User: Which surface does this minibinder cover on its target, a GTPase from Oxalobacteraceae?

Target, possibly a single domain: MTLTTLVSGARASTREAAIHAAIEADLAAQGSLQSTALILEGLSDGKFESTMPPGLDIKRIAPGCFCCIGNLTLRVTLNRILRKPPARLYISIADSTHLPQISAFLSSAPYDTLLELTPDLGCAA

Starting binder, 71 residues: SEAEAYFERFIALMRKLLKEGADPRVLEQILERALRRVKDKRARRRLRALLRLIRRKRRRKRRARARASRN

Computed backbone of the complex, before any changes:
């Protein structure tokens, strides 16, 4: 089972800072990092990847692509990640109005037996 | 030790984000997750202290917003 957390908020930098803090909390609590993948909506600022612990599987999705084509981009990206299921997954989503439908998608077959959703991290504007 | 180093790095990051104006609601969620998992008594005491500070800032921000909307 992959523990999966949705992270929302309008600004990519604030969502990514929340993910960074969550990963560092995991390190502080466990002394090591379990296999971790990130699906990040938004443009790279060039700093995030360089400041993260090594070994993360990071996938980026262009801004606005989550809401297009019935979750196809998310489905393709998620299936690639799940070829080697990580212990932990963070999904960064700009538009919090999409959280219910994305949560429903992740709770449906085949992902319902592969992913366990944890409480969302919601970044206010 | 390595565990102490990770904890100090985490605390420094949380303080940096708070100083930079990160959403205190999100910082609170992250600290609560850490507090459920960290067992060392000294580390837990430091986490609780930081959590109290963030919760205080949330109350002040909520009250200021409520006053502004009433005007």
């Amino acid at each position: 089972m992959t523990l999966t957390t949705l992270v929302s908020g309008a600004r990519a930098s604030t969502r990514e800072a929340a993910i960074h803090a969550a990963i560092e909390a995991d390190l502080a609590a466990q002394g090591s990092l379990q296999s971790t993948a990130l699906i990040l909506e938004g443009l790279s600022d060039g700093k995030f990847e360089s400041t993260m612990p090594p070994g993360l599987d990071i996938k980026r999705i262009a801004p606005g692509c989550f809401c297009c084509i019935g979750n196809l981009t998310l489905r393709v990206t998620l299936n690639r990640i799940l070829r080697k299921p990580p212990a932990r997954l963070y999904i960064s989503i700009a538009d919090s109005t999409h959280l219910p439908q994305i949560s429903a998608f992740l709770s449906s077959a085949p992902y319902d037996t592969l992913l366990e959703l944890t409480p969302d991290l919601g970044c206010a504007a | 030790s390595e565990a102490e180093a990770y904890f100090e790095r985490f605390i420094a990051l949380m303080r940096k984000l708070l100083k930079e104006g990160a959403d205190p609601r999100v910082l609170e969620q992250i600290l609560e997750r850490a507090l459920r998992r960290v067992k060392d008594k000294r580390a837990r005491r430091r986490l609780r202290a930081l959590l109290r500070l963030i919760r205080r800032k949330r109350r002040r921000k909520r009250r200021a917003r409520a006053r502004a909307s009433r005007n």

Expert: It covers an alanine-rich target helix, roughly Ala17 to Gln30, along with nearby strand residues and a loop at the target's C-terminus. The binder's first two helices make most of the starting contacts. All structures and outcomes here come from computation, and none from experiment.

User: The first round makes two binder mutations, V38A and R60E. What happens?

Expert: Val38, in a loop, touches target Ala29, while Arg60 in helix 3 has no lasting contact. Computed binding goes up, and this becomes the working design. Neither new residue keeps contact with the target, so the contacts do not explain the gain, and neither mutation can be credited alone.

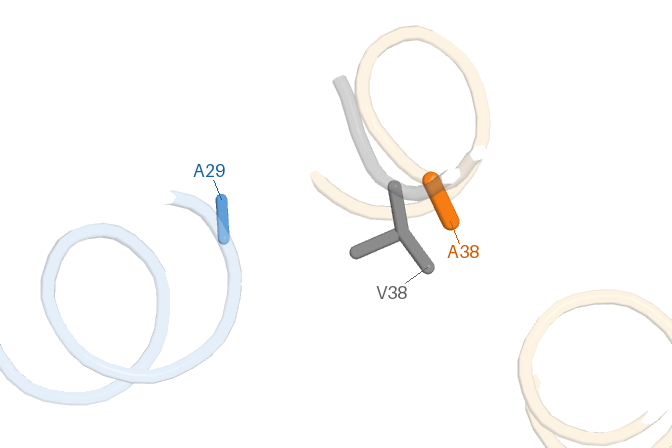
V38A beside target Ala29, with the old side chain in gray, the new one in orange and the target in blue. These views use one predicted model apiece and draw its polar contacts as dashes; the discussion ignores those that don't recur across predictions.

User: What about I30V?

Expert: Ile30, in helix 2, rests against target Ala18 and Ala21. The mutation is predicted to impair binding and is dropped. Valine meets target Ala21 and Leu121 but misses Ala18, and binder Gln29 loses its hydrogen bond to the backbone of target Asp120. Isoleucine's extra carbon probably helps fill the space over these small alanines.

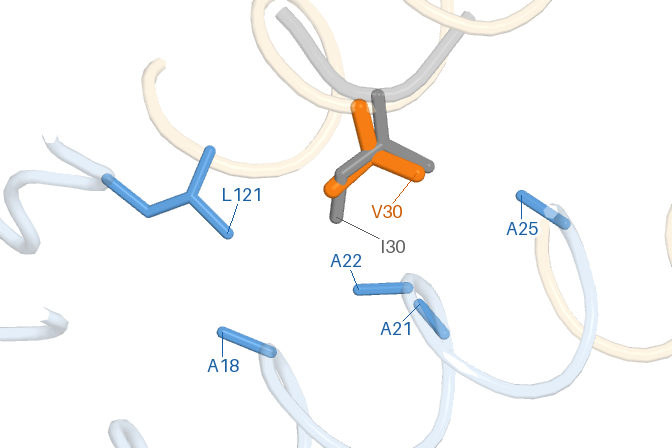
I30V with target Ala18, Ala21, Ala22, Ala25 and Leu121.

User: And Q29T together with I30K?

Expert: Besides that hydrogen bond, Gln29 in helix 2 contacts target Leu121, while Ile30 covers the two alanines. The result is a large predicted loss, with no reliable placement of the binder. Burying a charged lysine against nonpolar residues is a plausible cause, though losing the glutamine may contribute.

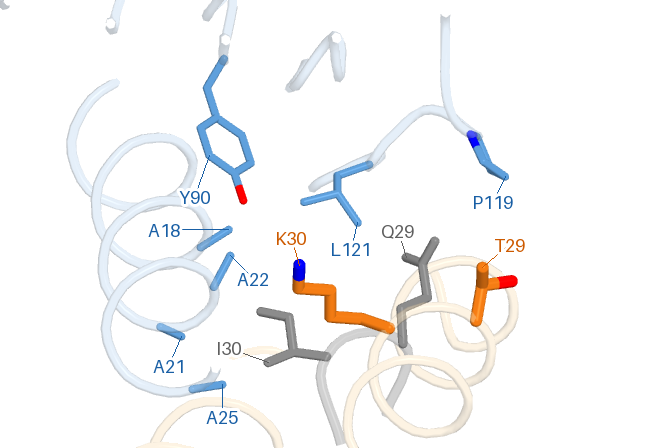
Q29T and I30K near target Ala18, Ala21, Tyr90 and Leu121.

User: What does F10V do?

Expert: Phe10, in helix 1, lies across target Glu24 and Ala25. Computed binding goes down sharply, and the binding mode becomes uncertain. This single mutation suggests that the broad ring covers the target helix in a way that a short, branched side chain cannot.

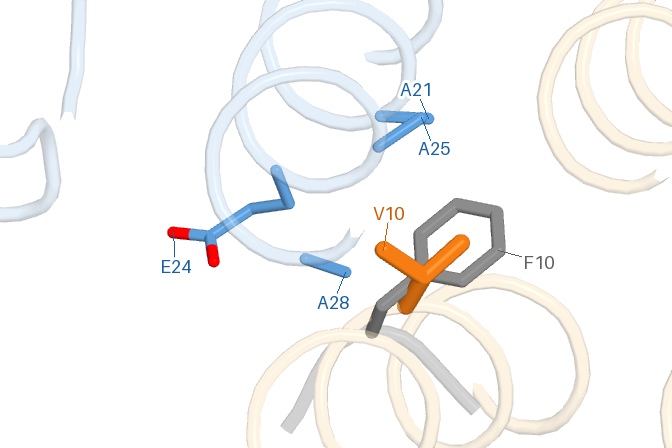
F10V laid onto the earlier design's pose, with target Ala21, Glu24, Ala25 and Ala28.

User: How do Y6V and L13Y fare?

Expert: Both sit in helix 1, Tyr6 against target Leu27, Ala28 and Gly31, and Leu13 against target His20, Ala21 and Glu24. The pair is predicted to be very damaging. Val6 no longer reaches target Gly31, and Tyr13 hydrogen-bonds to target His20 but loses Glu24. Tyrosine may fit this site poorly despite its new bond, although the two effects cannot be separated.

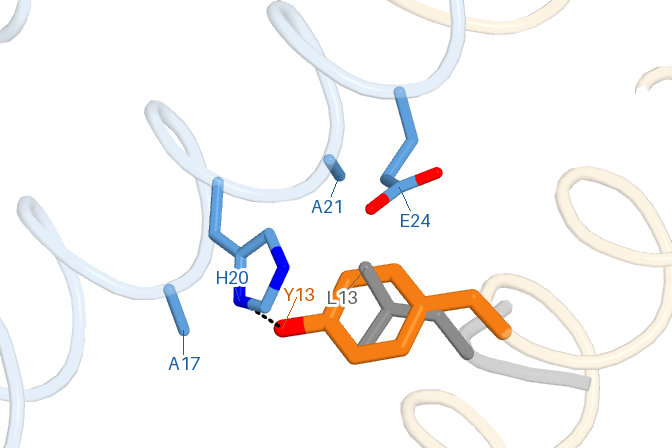
L13Y with target Ala17, His20, Ala21 and Glu24.

User: What about A5R?

Expert: Ala5, in helix 1, makes no persistent target contact. Computed binding is essentially unchanged, and the working design keeps alanine. Arginine finds no partner either, which probably explains the indifference.

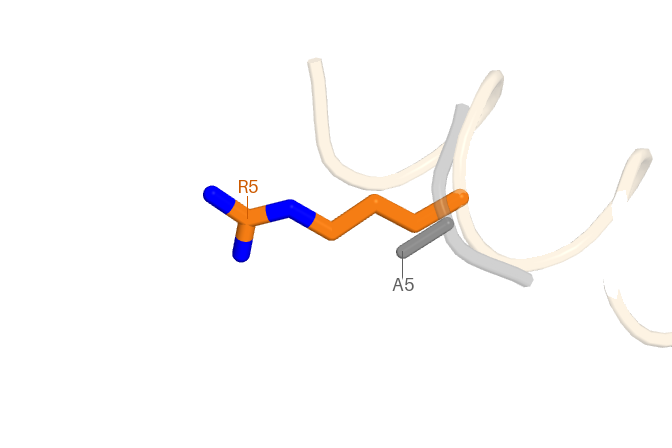
A5R, with no target residue near enough to draw.

User: Suppose L13Y is paired with I30R?

Expert: Leu13 and Ile30 meet target Ala21 from different helices, with the first also touching His20 and Glu24 and the second Ala18. This round is predicted to impair binding severely. No dependable bound arrangement emerges, perhaps because a bulky ring and a long, charged side chain disrupt the close nonpolar fit.

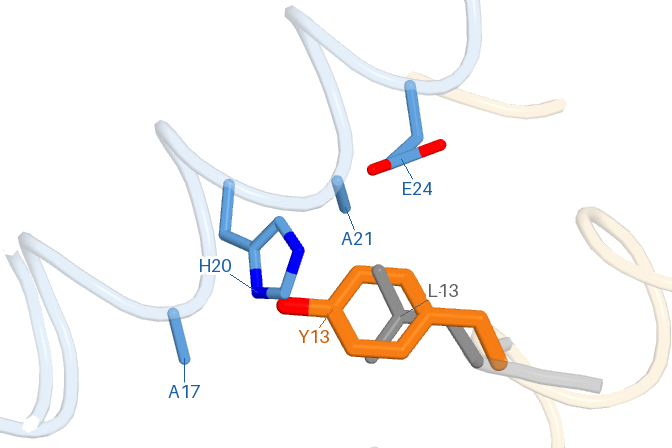
L13Y superimposed on the earlier design's pose, with target Ala17, His20, Ala21 and Glu24.

User: What comes of Y6Q, F10K, L17Y and R33T together?

Expert: Tyr6 and Phe10 lie along the target helix, and Leu17 in helix 1 grazes target Ala17 and Ala21. Arg33, in helix 2, forms a salt bridge with target Asp26, near the like charge of target Arg88. Computed binding goes down, so the set is discarded.

The binder shifts. Gln6 disengages, Thr33 only brushes target Arg88, and Lys10 pairs with target Glu24 as binder Arg9 loses that salt bridge. Tyr17 contacts target Ala17 and Ala21 and hydrogen-bonds to His20, and binder Val26 and Arg37 gain contacts too. These additions apparently fail to repay what is lost.

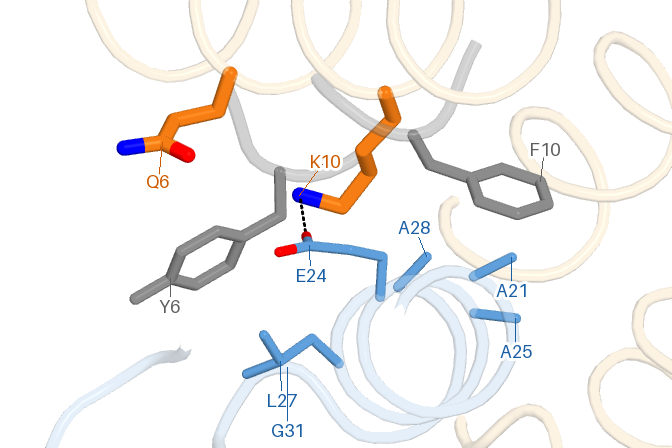
F10K and Y6Q with target Glu24, Ala25, Leu27, Ala28 and Gly31.

User: And R33K alone?

Expert: Arg33 again starts paired with target Asp26 and close to target Arg88. The predicted loss is large, and the binder's position can no longer be trusted. Lysine preserves the charge, so arginine's reach and its flat, hydrogen-bonding guanidinium group probably matter in this arrangement.

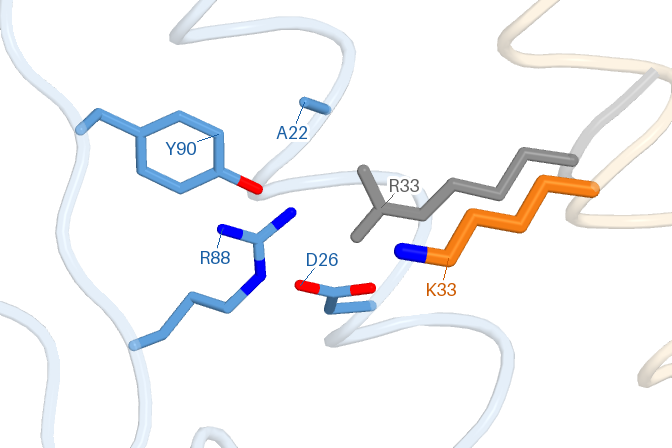
R33K among target Ala22, Asp26, Arg88 and Tyr90.

User: What happens with F7V?

Expert: Phe7, in helix 1, only skims target Ala28. The mutation is predicted to improve binding and joins the working design. Val7 settles against that alanine, and binder Ala38 now contacts target Ala29. Removing the ring may let the binder sit more snugly.

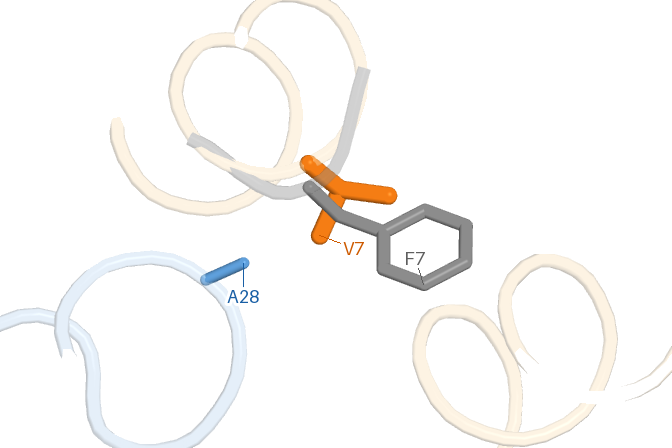
F7V beside target Ala28.

User: How about Y6A, M14V, R37T and K41P?

Expert: Tyr6 now touches target Leu27 and Gly31, and Met14 in helix 1 brushes target Ala21. Arg37, in helix 2, has a salt bridge to target Asp26 and a backbone hydrogen bond to target Gln30. Lys41, in helix 3, has no stable partner. The combination is predicted to be advantageous, and all four are carried forward.

Ala6 still touches target Leu27, Thr37 lies against target Gln30 and hydrogen-bonds to it, and Val14 and Pro41 make no lasting contact. Binder Leu47 also reaches target Ala29. A closer fit at this end of the target helix could explain the gain, but no single mutation can claim it.

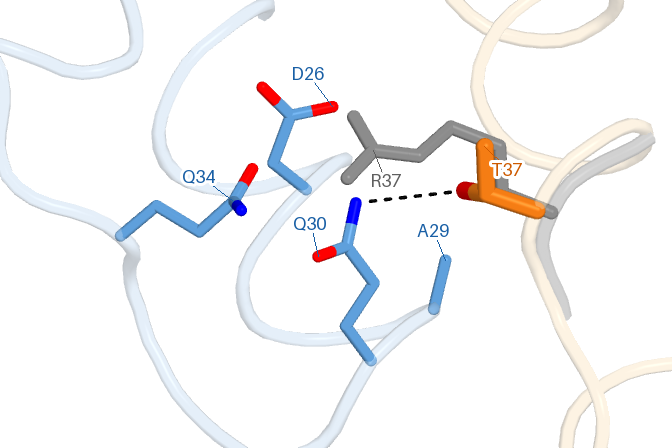
R37T with target Asp26, Ala29, Gln30 and Gln34.

User: What does E8D change?

Expert: Glu8, in helix 1, does not engage the target. The swap is predicted to be tolerated, with no real gain, and is not kept. Aspartate retains the charge and also stays out of the interface, presumably leaving it undisturbed.

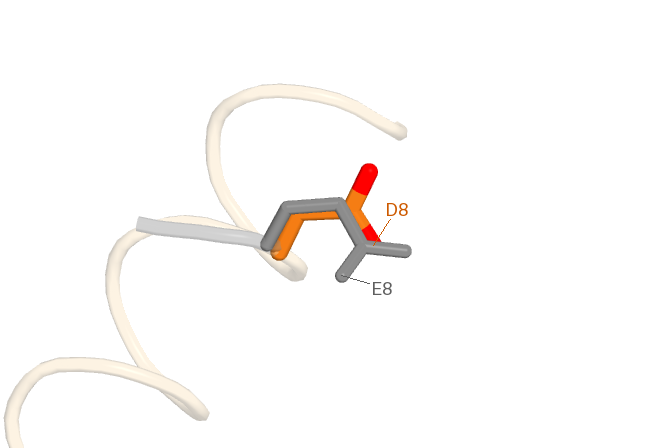
E8D, with no target residue within drawing range.

User: And A6T, F10L, L17P and V26T?

Expert: Ala6 touches target Leu27, Phe10 spans target Glu24, Ala25 and Ala28, and Leu17 grazes target Ala17 and Ala21. Val26, in helix 2, meets target Cys123. Computed binding drops steeply.

Thr6 moves to target Ala28, which both Leu10 and binder Val7 lose. Pro17 makes no steady contact, Thr26 hydrogen-bonds to the backbone of target Gly122, and binder Thr37 loses its bond to target Gln30. The missing ring and a helix-disrupting proline are both plausible causes.

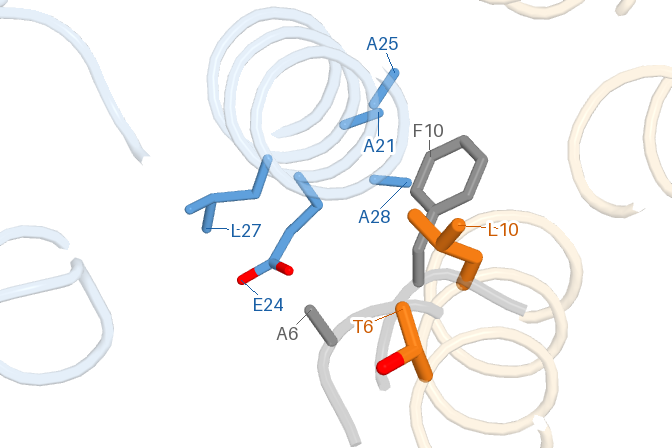
F10L and A6T with target Ala21, Glu24, Ala25, Leu27 and Ala28.

User: What about R36A?

Expert: Arg36 sits in helix 2 without a regular target partner. Predicted binding stays about level, and the working design is unchanged. Alanine makes no contact either, suggesting that this side chain contributes little.

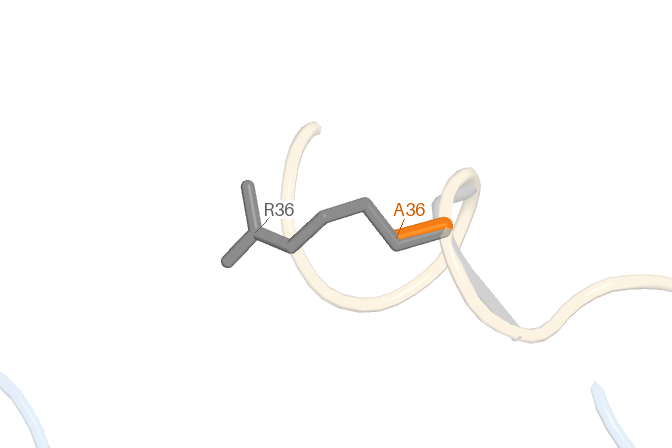
R36A, with no target residue close enough to show.

User: How does L47I fare?

Expert: Leu47 reaches from helix 3 to target Ala29. The mutation brings a predicted loss, so leucine stays. Isoleucine loses that contact, binder Ala34 parts from target Ala25, and binder Thr37 no longer hydrogen-bonds to target Gln30. Branching nearer the backbone seems to disturb the surrounding fit, even at equal size.

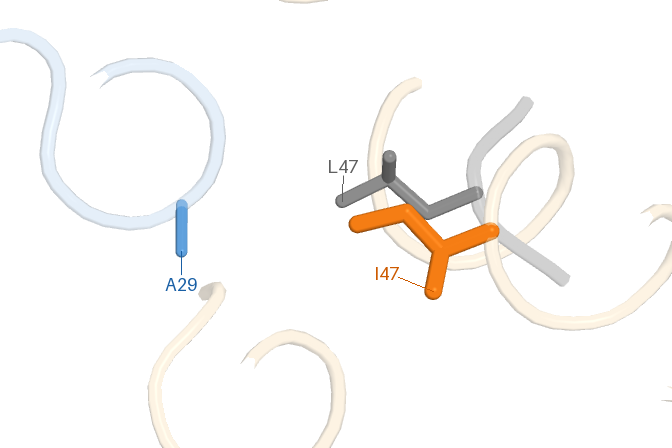
L47I beside target Ala29.

User: What follows from R9M, F10I, L17Q and A38S?

Expert: Arg9, in helix 1, forms a salt bridge with target Glu24, and Phe10 covers target Glu24, Ala25 and Ala28. Leu17 skims target Ala17 and Ala21, and Ala38 touches target Ala29. The set is predicted to be highly damaging, leaving no credible bound position. Removing both the salt bridge and the ring is a likely reason, though each mutation's share is unknown.

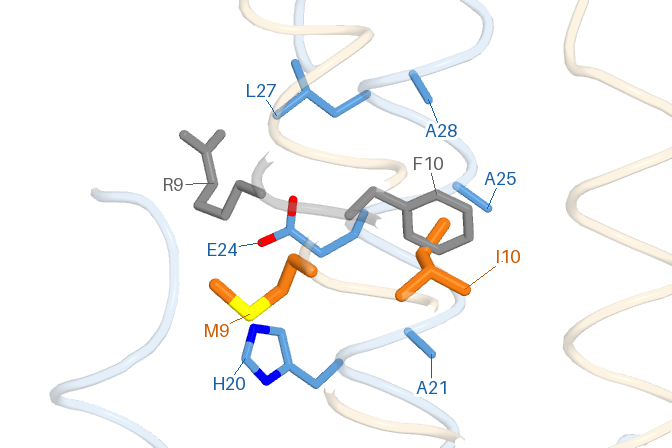
F10I and R9M near target Ala21, Glu24, Ala25 and Ala28.

User: And A5R with K61V?

Expert: Neither Ala5 nor Lys61, in helix 3, holds a target contact. Computed binding hardly moves, and the pair is not adopted. Both replacements also stay clear of the target, which probably accounts for this.

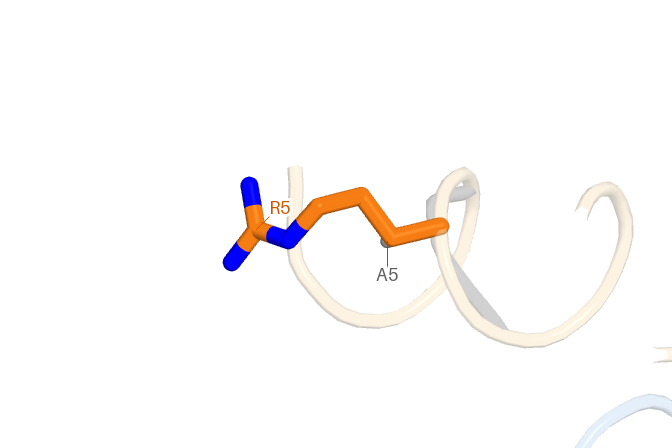
A5R, with no target residue nearby to draw.

User: Which design comes out best, and what does this target want from a binder?

Expert: The best carries Y6A, F7V, M14V, R37T, V38A, K41P and R60E. Its predicted binding is far better than that of the start, and its interface is modelled with confidence.

Its sequence: SEAEAAVERFIALVRKLLKEGADPRVLEQILERALRTAKDPRARRRLRALLRLIRRKRREKRRARARASRN

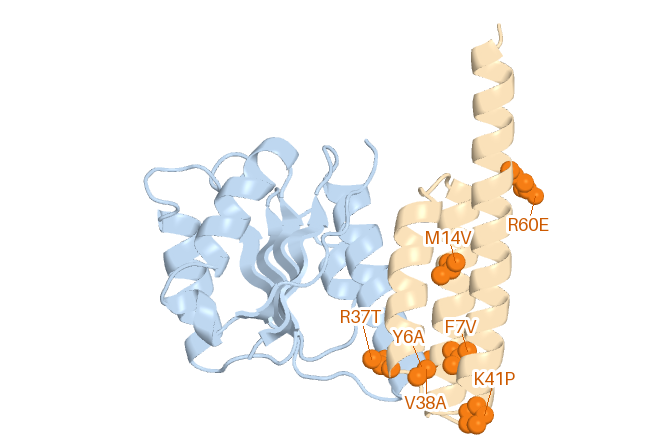
The whole final complex, with the target pale blue, the binder pale orange and side chains that differ from the start as orange spheres.

The predictions favor closely fitting nonpolar side chains over the target helix: the binder's aromatic Phe10, Ile30 and Leu47, and probably Leu13, which changes only alongside other mutations. Compact binder residues Ala6, Val7, Ala34 and Ala38 complete this face, while Val26 meets target Cys123.

Around it, the favored design places polar partners: binder Arg9 with target Glu24, binder Gln29 with the backbone of target Asp120, and binder Thr37 with target Gln30. Binder position 33 favors arginine, which hydrogen-bonds to target Tyr90 in the best design.

The predictions argue against shrinking binder Phe10 or Ile30 and, less directly, against charge at position 30 or tyrosine at 13. They also disfavor the seemingly conservative R33K and L47I, so shape appears to matter here even when charge or size is preserved.